# Mutating an antibody Fv against muconolactone delta-isomerase

The target, muconolactone delta-isomerase from Mycobacteriaceae: MIVLAKGFMTRPDEPDALEPHLDHEMRVMRELKAEGVVKSAYRRSAGPGFYFILEGPSIDSVRERIDTTLPFVIENLATLEYDAIYEI

The starting antibody Fv: VH: QVQLVQSGAEVKKPGASVKVSCKASGYTFKYYRMNWVRQATGQGLEWMGGMVADIDGAGYAQKFQGRVTMTTNTAISTAYMELSSLRSEDTAVYYCVRTGNLFLGDNSGWNKVPWGQGTLVTVSS VL: QSVLTQPPSASGTPGQRVTISCSGSSSNIGNNGVSWYQQLPGTAPKLLIYSNNSRPSGVPDRFSGSKSGTSASLAIGGLQSEDEADYYCAAEDDSSEYAWVFGGGTRLTVL

Predicted starting complex, target first:
């Protein structure tokens, strides 16, 4: 199952809030990409935010994996909306 | 406290090259875009190019394509800009400018960091 | 030619409100946030406004920014003699990765 995740930054006016977590976030992202959970990641061009193309058994499985491992989500520095998608 | 400290002034002849350094401190160097912007005396600001060290990619302004090379040494948190085939029109103050990280971009104001102090490069025959 | 268009000069008297315009295109101001920089003579530029209308800490609230379509504006209320400087707008440009574009600058004179 392919899942689109839309990421929102919870504290866009507090740039220093991300700094302590950047290394950890990027390590986890590399691990999730190596495992095939994160297929691709994109930065929004118009303002703060990002998108992930994710893969897993179900939307709930993917959500749980991200919510329990990704530091920005754990620290409430970002929130994600998840949508199951398929190619047309 | 974030700081960007640049190498000292240079005097060059036409046809030479110059390499300006910018040492960063107080942030995670490799995840932020480092840009180079120049300003000739009494003129406006001109973006030359920028890169994010973690993704090992540089984007150059078309005007400088083929003459500019931007590199980094992440072990010492230092960015470099090298400009070749210098002309008198390249006489300017060269600034390094940190902007946004991979998640926030320049739109979010992550470029609150003071610019580098500037490096005067004088090209004279 | 700068990619973003600003008036080359502006003026006002102490206490007045002055605006500086910045005109671009959909690939820059239209799709991306606008920043404004102040440059005092002999110094590096200093950020005044980011993300169209946000102020970093330490910037007085008499500086404000706005954006409409492909145009942006910097407003300076309660003009003071220390505001005499060059002002630049800037934005990312979608025409290439990492592209960053500036206006030609506006020299503000406080009469």
């Amino acid at each position: 199952m392919i899942v689109l995740a839309k990421g929102f930054m919870t504290r866009p006016d507090e740039p220093d809030a991300l700094e302590p977590h950047l290394d950890h976030e990027m390590r986890v992202m590399r691990e999730l990409k190596a495992e095939g959970v994160v297929k691709s990641a994109y930065r929004r061009s118009a303002g703060p935010g990002f998108y992930f193309i994710l893969e897993g058994p179900s939307i709930d499985s993917v959500r749980e994996r991200i919510d329990t491992t990704l530091p920005f989500v754990i620290e409430n520095l970002a929130t994600l909306e998840y949508d199951a998608i398929y190619e047309i | 406290q974030v700081q960007l400290v640049q190498s000292g002034a240079e005097v060059k002849k036409p046809g030479a090259s110059v390499k300006v350094s910018c040492k960063a401190s107080g942030y995670t160097f490799k995840y932020y875009r480092m840009n180079w912007v120049r300003q000739a005396t009494g003129q406006g600001l001109e973006w030359m190019g920028g890169m994010v060290a973690d993704i090992d990619g540089a984007g150059y302004a078309q005007k400088f394509q083929g003459r500019v090379t931007m590199t980094t040494n992440t072990a010492i948190s230092t960015a470099y800009m090298e400009l070749s085939s210098l002309r008198s029109e390249d006489t300017a103050v060269y600034y390094c400018v940190r902007t946004g990280n991979l998640f926030l971009g320049d739109n979010s104001g992550w470029n609150k960091v003071p610019w580098g102090q500037g490096t005067l490069v004088t090209v004279s025959s | 030619q700068s990619v973003l268009t600003q008036p080359p000069s502006a003026s006002g008297t102490p206490g007045q409100r002055v605006t500086i315009s910045c005109s671009g295109s959909s690939s820059n101001i239209g799709n991306n946030g606008v920043s404004w920089y102040q440059q005092l003579p002999g110094t590096a530029p200093k950020l005044l406004i980011y993300s169209n209308n946000s102020r970093p800490s330490g910037v007085p609230d008499r500086f404000s920014g706005s954006k409409s379509g492909t145009s942006a504006s910097l407003a300076i209320g309660g003009l003071q003699s220390e505001d005499e400087a060059d002002y630049y707008c800037a934005a990312e440009d979608d025409s290439s990765e990492y592209a960053w574009v500036f206006g030609g600058g506006t020299r503000l004179t406080v009469l």

The site combines a helical surface, where hydrophobic L18, L22 and M26 lie among acidic E19, D23 and E25, with a stretch from R43 to F50. Antibody residues are marked HC (heavy chain) or LC (light chain) and numbered sequentially along each chain; unmarked residues are the target's.

All structures and binding effects here come from computation, not experiment. Each candidate is built from and compared with the template, the best design up to that point.

## HC Y27Q, T28H, Y31I and N107E

This candidate is predicted to impair binding. In the template's CDR-H1, HC T28 hydrogen-bonds to E19, while HC Y31 lies against L22, D23 and M26 and hydrogen-bonds to D23. Isoleucine cannot make that side-chain bond, but the candidate has no reliable pose, so the cause is uncertain.

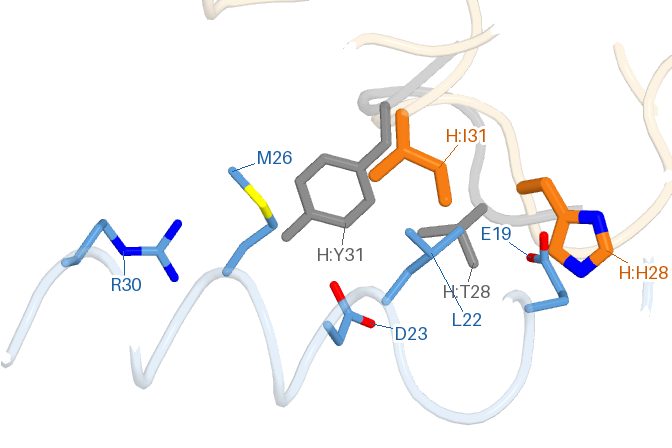
HC Y31I and T28H overlaid on the template's pose near E19, L22, D23 and M26, with old side chains gray, new ones orange and target residues blue. Dashes in these pictures mark polar contacts in a single prediction; a bond that most other predictions lack is treated as absent in the text.

## HC Y31K and F103L

The pair comes out behind in the prediction. HC F103, in CDR-H3, normally nestles among L22, E25, M26, F50 and F72. Removing two aromatic rings plausibly costs hydrophobic contact, though again the complex cannot be modelled with confidence.

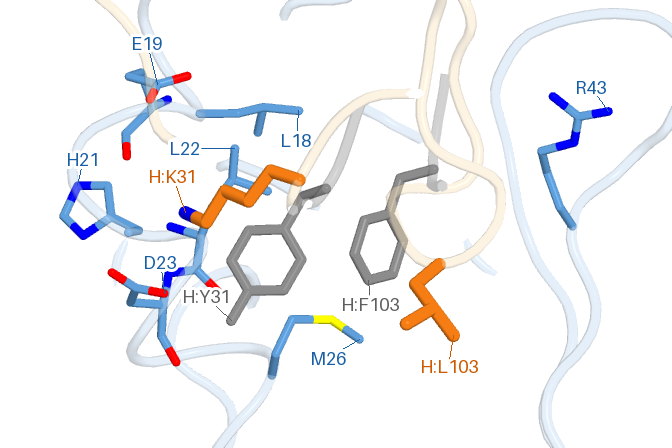
HC F103L and Y31K overlaid on the template's pose near L22, D23 and M26.

## HC D106G and LC G33D

The result is a large predicted gain. HC D106 only brushes R43, and its glycine replacement makes no lasting contact. In CDR-L1, LC D33 reaches where glycine did not, touching A46 and hydrogen-bonding to the G47 backbone.

Elsewhere, HC K112 forms a salt bridge with D16, and HC N111 and LC Y50 hydrogen-bond to D13, although HC L104 leaves P48. Glycine may let CDR-H3 settle differently, but neither mutation is tested alone. This becomes the template.

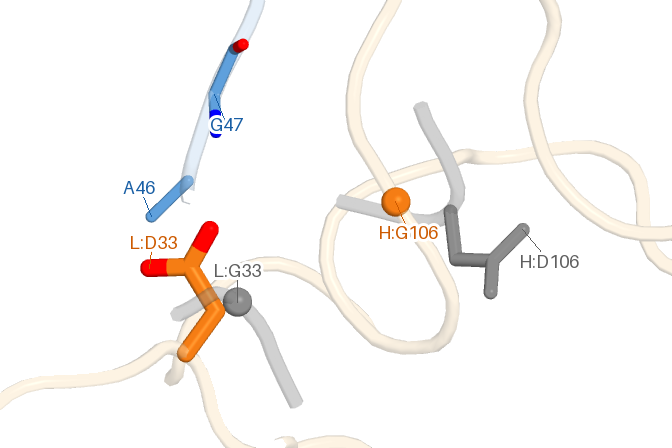
LC G33D and HC D106G, with A46 and G47.

## HC D54W and G109T

Together these are predicted to improve binding. In CDR-H2, tryptophan rests against M26, which aspartate hardly reached, and in CDR-H3, threonine adds contact with G47. The extra buried surface may outweigh the lost bond between LC D33 and G47. Both mutations carry forward.

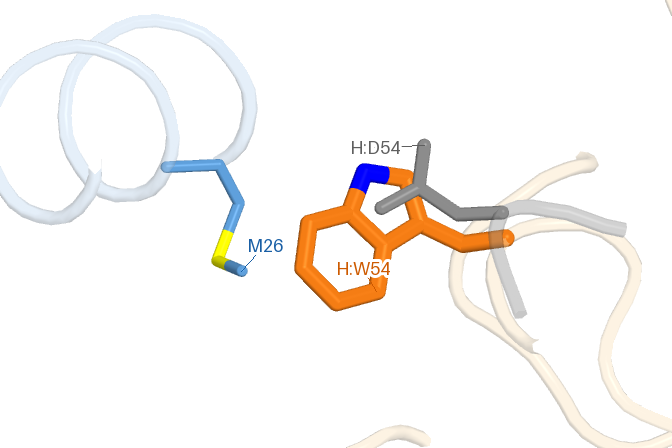
HC D54W beside M26.

## HC T28K, HC R33Q and LC N32F

This candidate comes out ahead in the prediction. HC K28 keeps the backbone hydrogen bond to E19, extends along L22 and forms a salt bridge with D23, while HC K30 loses its own bridge to that residue. HC R33Q removes a positive charge close to R43, probably easing repulsion. LC F32 grazes S45, much as asparagine did. All three enter the template.

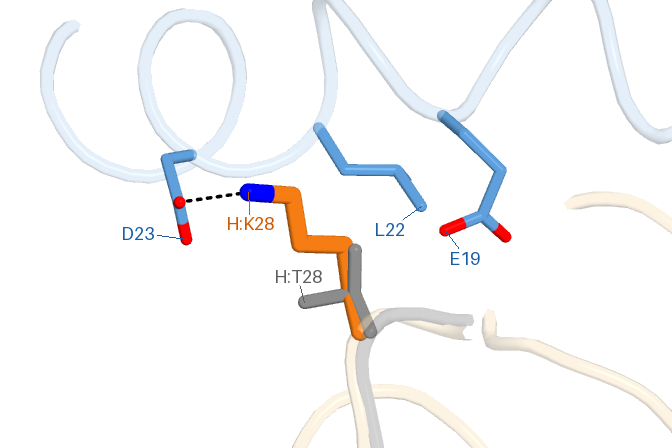
HC T28K with E19, L22 and D23.

## HC Y32L, HC N111G, LC E92Y and LC Y98D

A large predicted loss follows. HC Y32 touches and hydrogen-bonds to E19, and leucine has no hydroxyl to offer. The other three positions make only marginal contacts in the template, making HC Y32L a reasonable suspect, but no trustworthy pose emerges to support this.

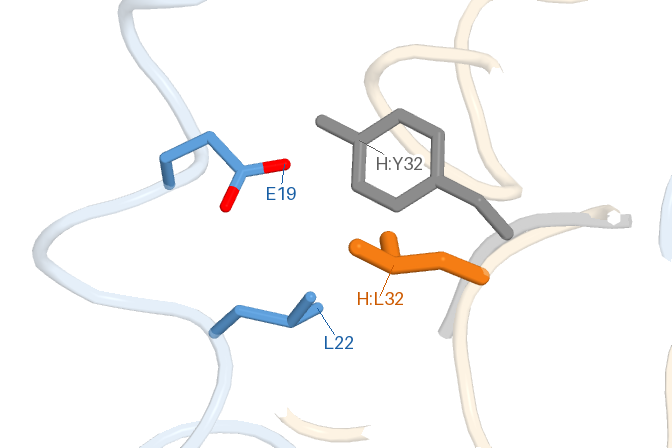
HC Y32L with E19 and L22.

## HC W54D, HC T109G, HC W110G and LC E97R

Predicted binding is essentially unchanged. The two reversions give up the close contacts with M26 and G47, HC W110G drops contact with P15, and LC R97 no longer brushes R43. New hydrogen bonds, from HC N107 to R43 and LC Y50 to D13, may compensate. Neither tryptophan appears indispensable, and the template stays.

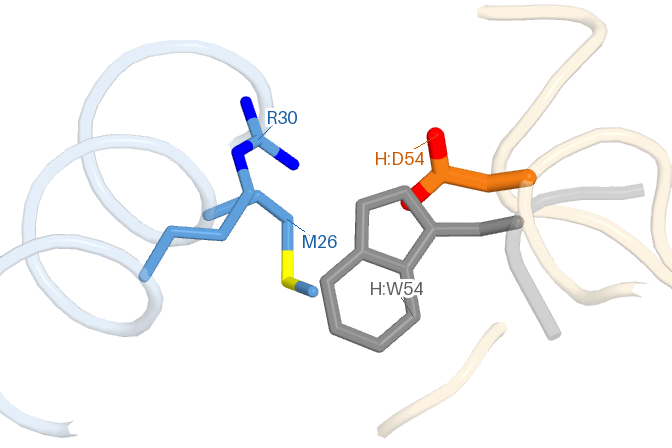
HC W54D near M26 and R30.

## HC F103Y and LC E92D

These come out about level in the prediction. Tyrosine keeps the ring against M26, F50 and F72 and adds a hydrogen bond to E25, but loses contact with M9 and L22 and a backbone bond to G49. That looks like an even trade. In CDR-L3, LC D92 remains at the fringe of S45. Neither is adopted.

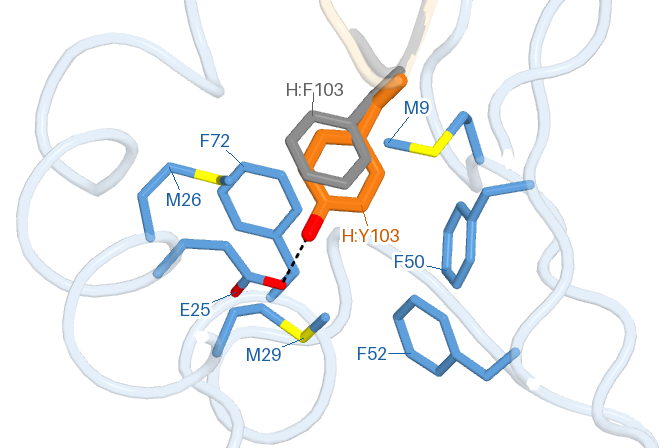
HC F103Y among M9, E25, M26, F50 and F72.

## HC Y32K, HC L102Y, HC L104S and LC Y50H

The set is predicted to impair binding severely. HC L104 sits against M9, P12, P15, L18 and P48, a hydrophobic patch that small, polar serine largely vacates. HC L102Y trades M26 for R43, and LC H50 makes no stable contact. HC K32 forms a salt bridge with E19, but that does not rescue the candidate.

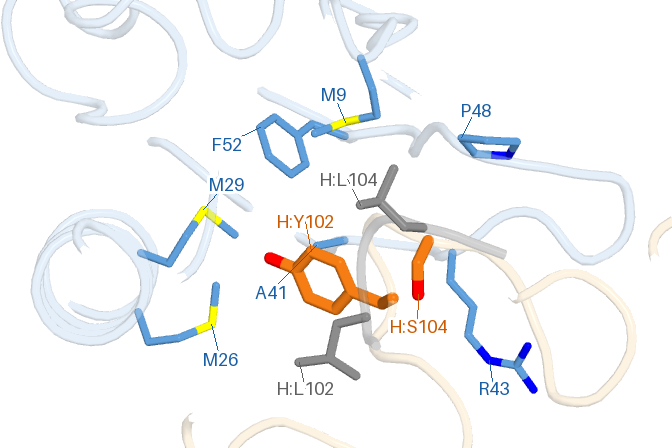
HC L104S and L102Y with M9, M26, R43 and P48.

## HC Y31R and LC Y98D

This pair falls far behind in the prediction. Arginine might seem suited to D23, but it lacks the flat ring that HC Y31 lays over L22 and M26. LC Y98D alters a position that only skims R43. With the pose unresolved, the loss cannot be assigned to either.

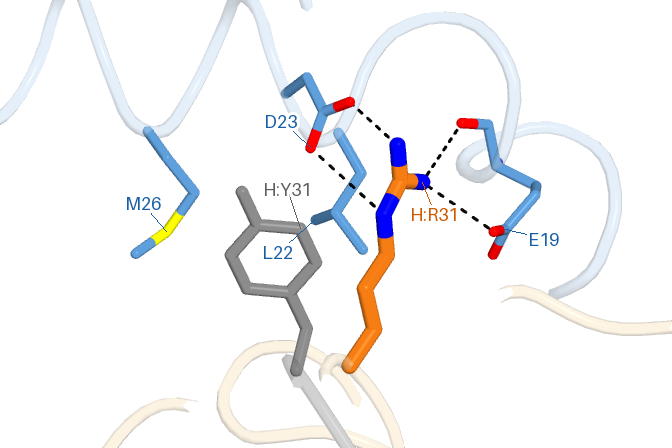
HC Y31R with E19, L22, D23 and M26.

## HC Y32K, HC L102M and LC E97Y

The predicted loss is large. HC K32 again bridges to E19, HC M102 preserves the M26 contact, and LC Y97 is out of reach of R43. Despite new contacts elsewhere with R43 and A46, HC K28, HC L104 and HC T109 each lose some packing. Both candidates carrying HC Y32K fare badly, suggesting that a salt bridge is no substitute for this tyrosine.

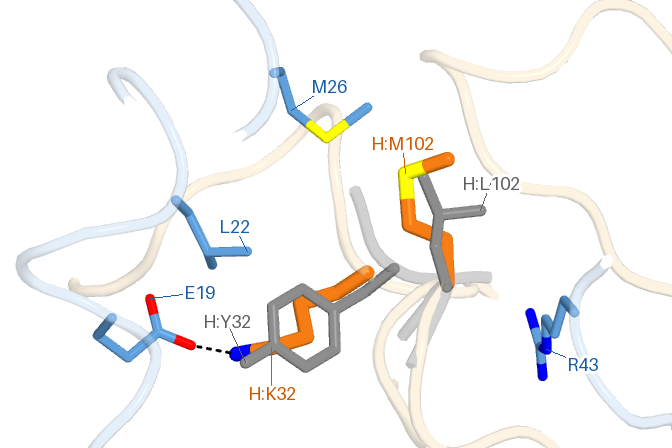
HC Y32K and L102M with E19, L22, M26 and R43.

## HC Y27R, L102F, F103P and N111F

These four are predicted to impair binding sharply. Proline retains only M26 of the many neighbours of HC F103, and its constrained backbone, which lacks an amide hydrogen, may distort the loop. HC F102 leaves M26, HC F111 finds no partner, and HC R27 stays peripheral to E19. The whole pose shifts, breaking the backbone bond between HC K28 and E19.

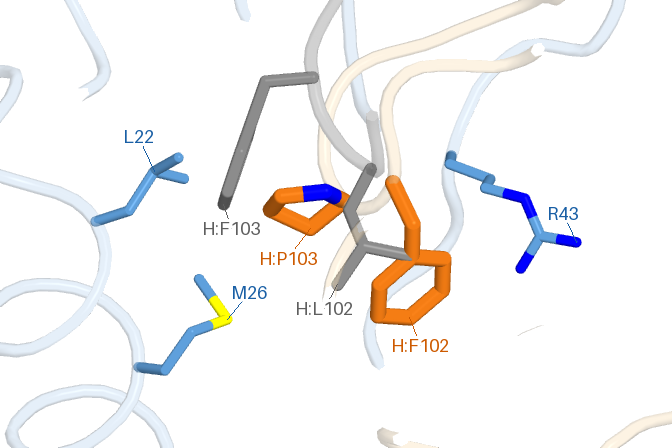
HC F103P and L102F near L22, M26 and R43, with the template overlaid on the new pose.

## HC Y31M, F103L and L104F

This candidate brings a predicted loss. HC M31 keeps only L22, giving up D23 and M26, while HC L103 reaches only F50 and F72. HC F104 covers the same patch as leucine did. The likelier cause is therefore the two lost rings: hydrophobic side chains of another shape cover less of the helix.

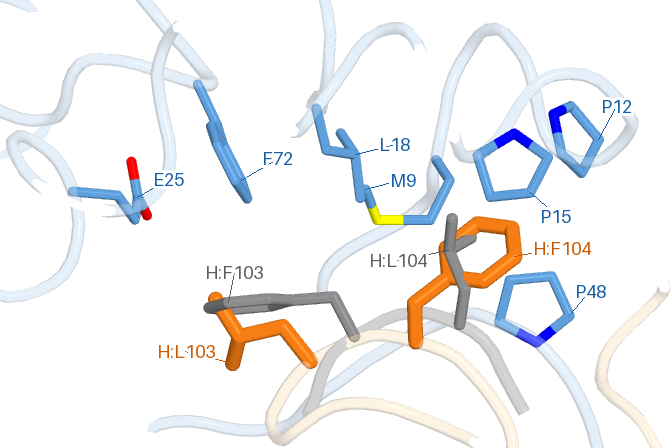
HC F103L and L104F with M9, P12, P15, L18, E25, P48 and F72.

## HC Y31F, HC V52I, HC N101Y and LC Y50E

The combination comes out well behind in the prediction. HC F31 keeps the ring contacts but cannot hydrogen-bond to D23. HC Y101 moves against L18 and L22, perhaps crowding its neighbours, since HC F103 loses L22 and both HC K28 and HC Y32 loosen their hold on E19. HC I52 and LC E50 make no persistent contact.

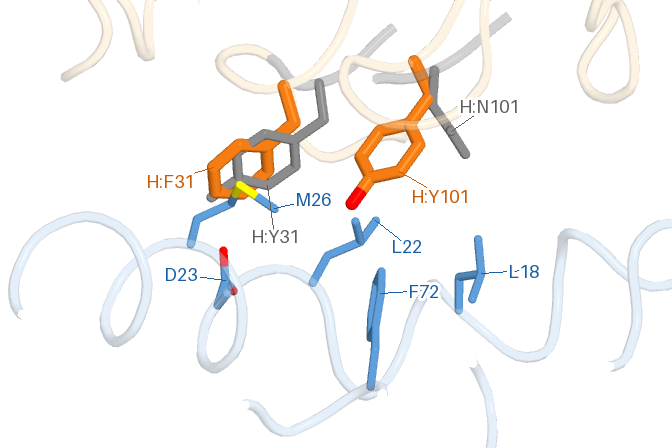
HC Y31F and N101Y with L18, L22, D23, M26 and F72.

## HC V52I, HC W54E, HC A58T and LC S54K

Here the outcome is a predicted gain. HC E54 keeps contact with M26 and adds a salt bridge to R30; one methylene longer than the original aspartate, it seems able to reach both. HC I52 merely grazes R43, and HC T58 and LC K54 stay clear of the target. LC D33 regains A46, while HC F103 loses M9, F50 and its bond to G49. The salt bridge is the most visible explanation, though untested alone. All four are kept.

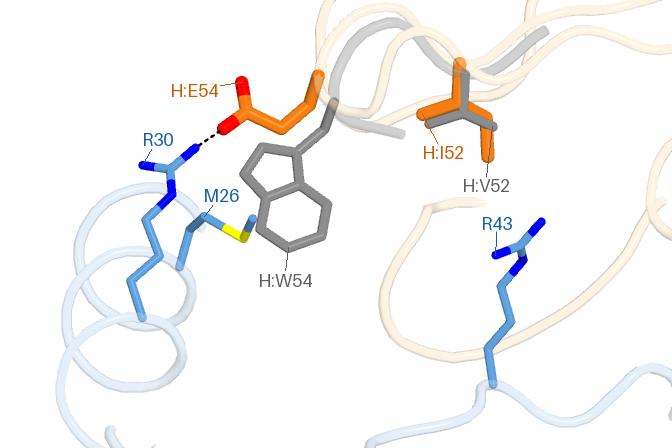
HC W54E and V52I with M26, R30 and R43.

## The final design

That last candidate is the best overall, far ahead of the start in predicted binding and with a confidently modelled interface. It carries HC T28K, R33Q, V52I, D54E, A58T, D106G and G109T, plus LC N32F, G33D and S54K.

Its sequence: VH: QVQLVQSGAEVKKPGASVKVSCKASGYKFKYYQMNWVRQATGQGLEWMGGMIAEIDGTGYAQKFQGRVTMTTNTAISTAYMELSSLRSEDTAVYYCVRTGNLFLGGNSTWNKVPWGQGTLVTVSS VL: QSVLTQPPSASGTPGQRVTISCSGSSSNIGNFDVSWYQQLPGTAPKLLIYSNNKRPSGVPDRFSGSKSGTSASLAIGGLQSEDEADYYCAAEDDSSEYAWVFGGGTRLTVL

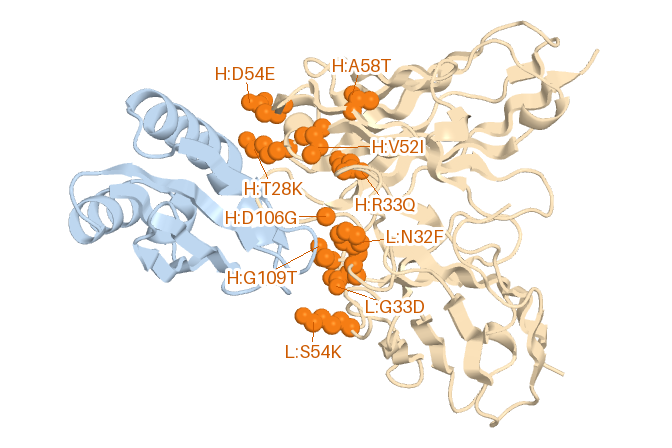
The final complex, with the target pale blue, the antibody pale orange and side chains that differ from the start as orange spheres.

## What this target wants

The predictions favor a hydrophobic centre: an aromatic ring at HC 103 against L22, M26 and F72, leucine at HC 102 beside M26, and a sizeable nonpolar residue at HC 104 against M9, L18 and P48. They also favor tyrosines at HC 31 and HC 32, which combine packing with hydrogen bonds to D23 and E19. Every candidate replacing either falls behind, though always alongside other mutations.

Around this centre, the predictions favor complementary charges: HC K28 for D23, HC K112 for D16 and HC E54 for R30. Near R43, they suggest neutral HC Q33 and acidic LC E97, which bridges to it in the final model. HC G106 and LC D33, which together bring the largest predicted gain, end up engaging S45 and A46.

The changes to avoid, on these predictions, are trading either tyrosine for a positive charge, removing the ring at HC 103, or putting a small polar residue at HC 104.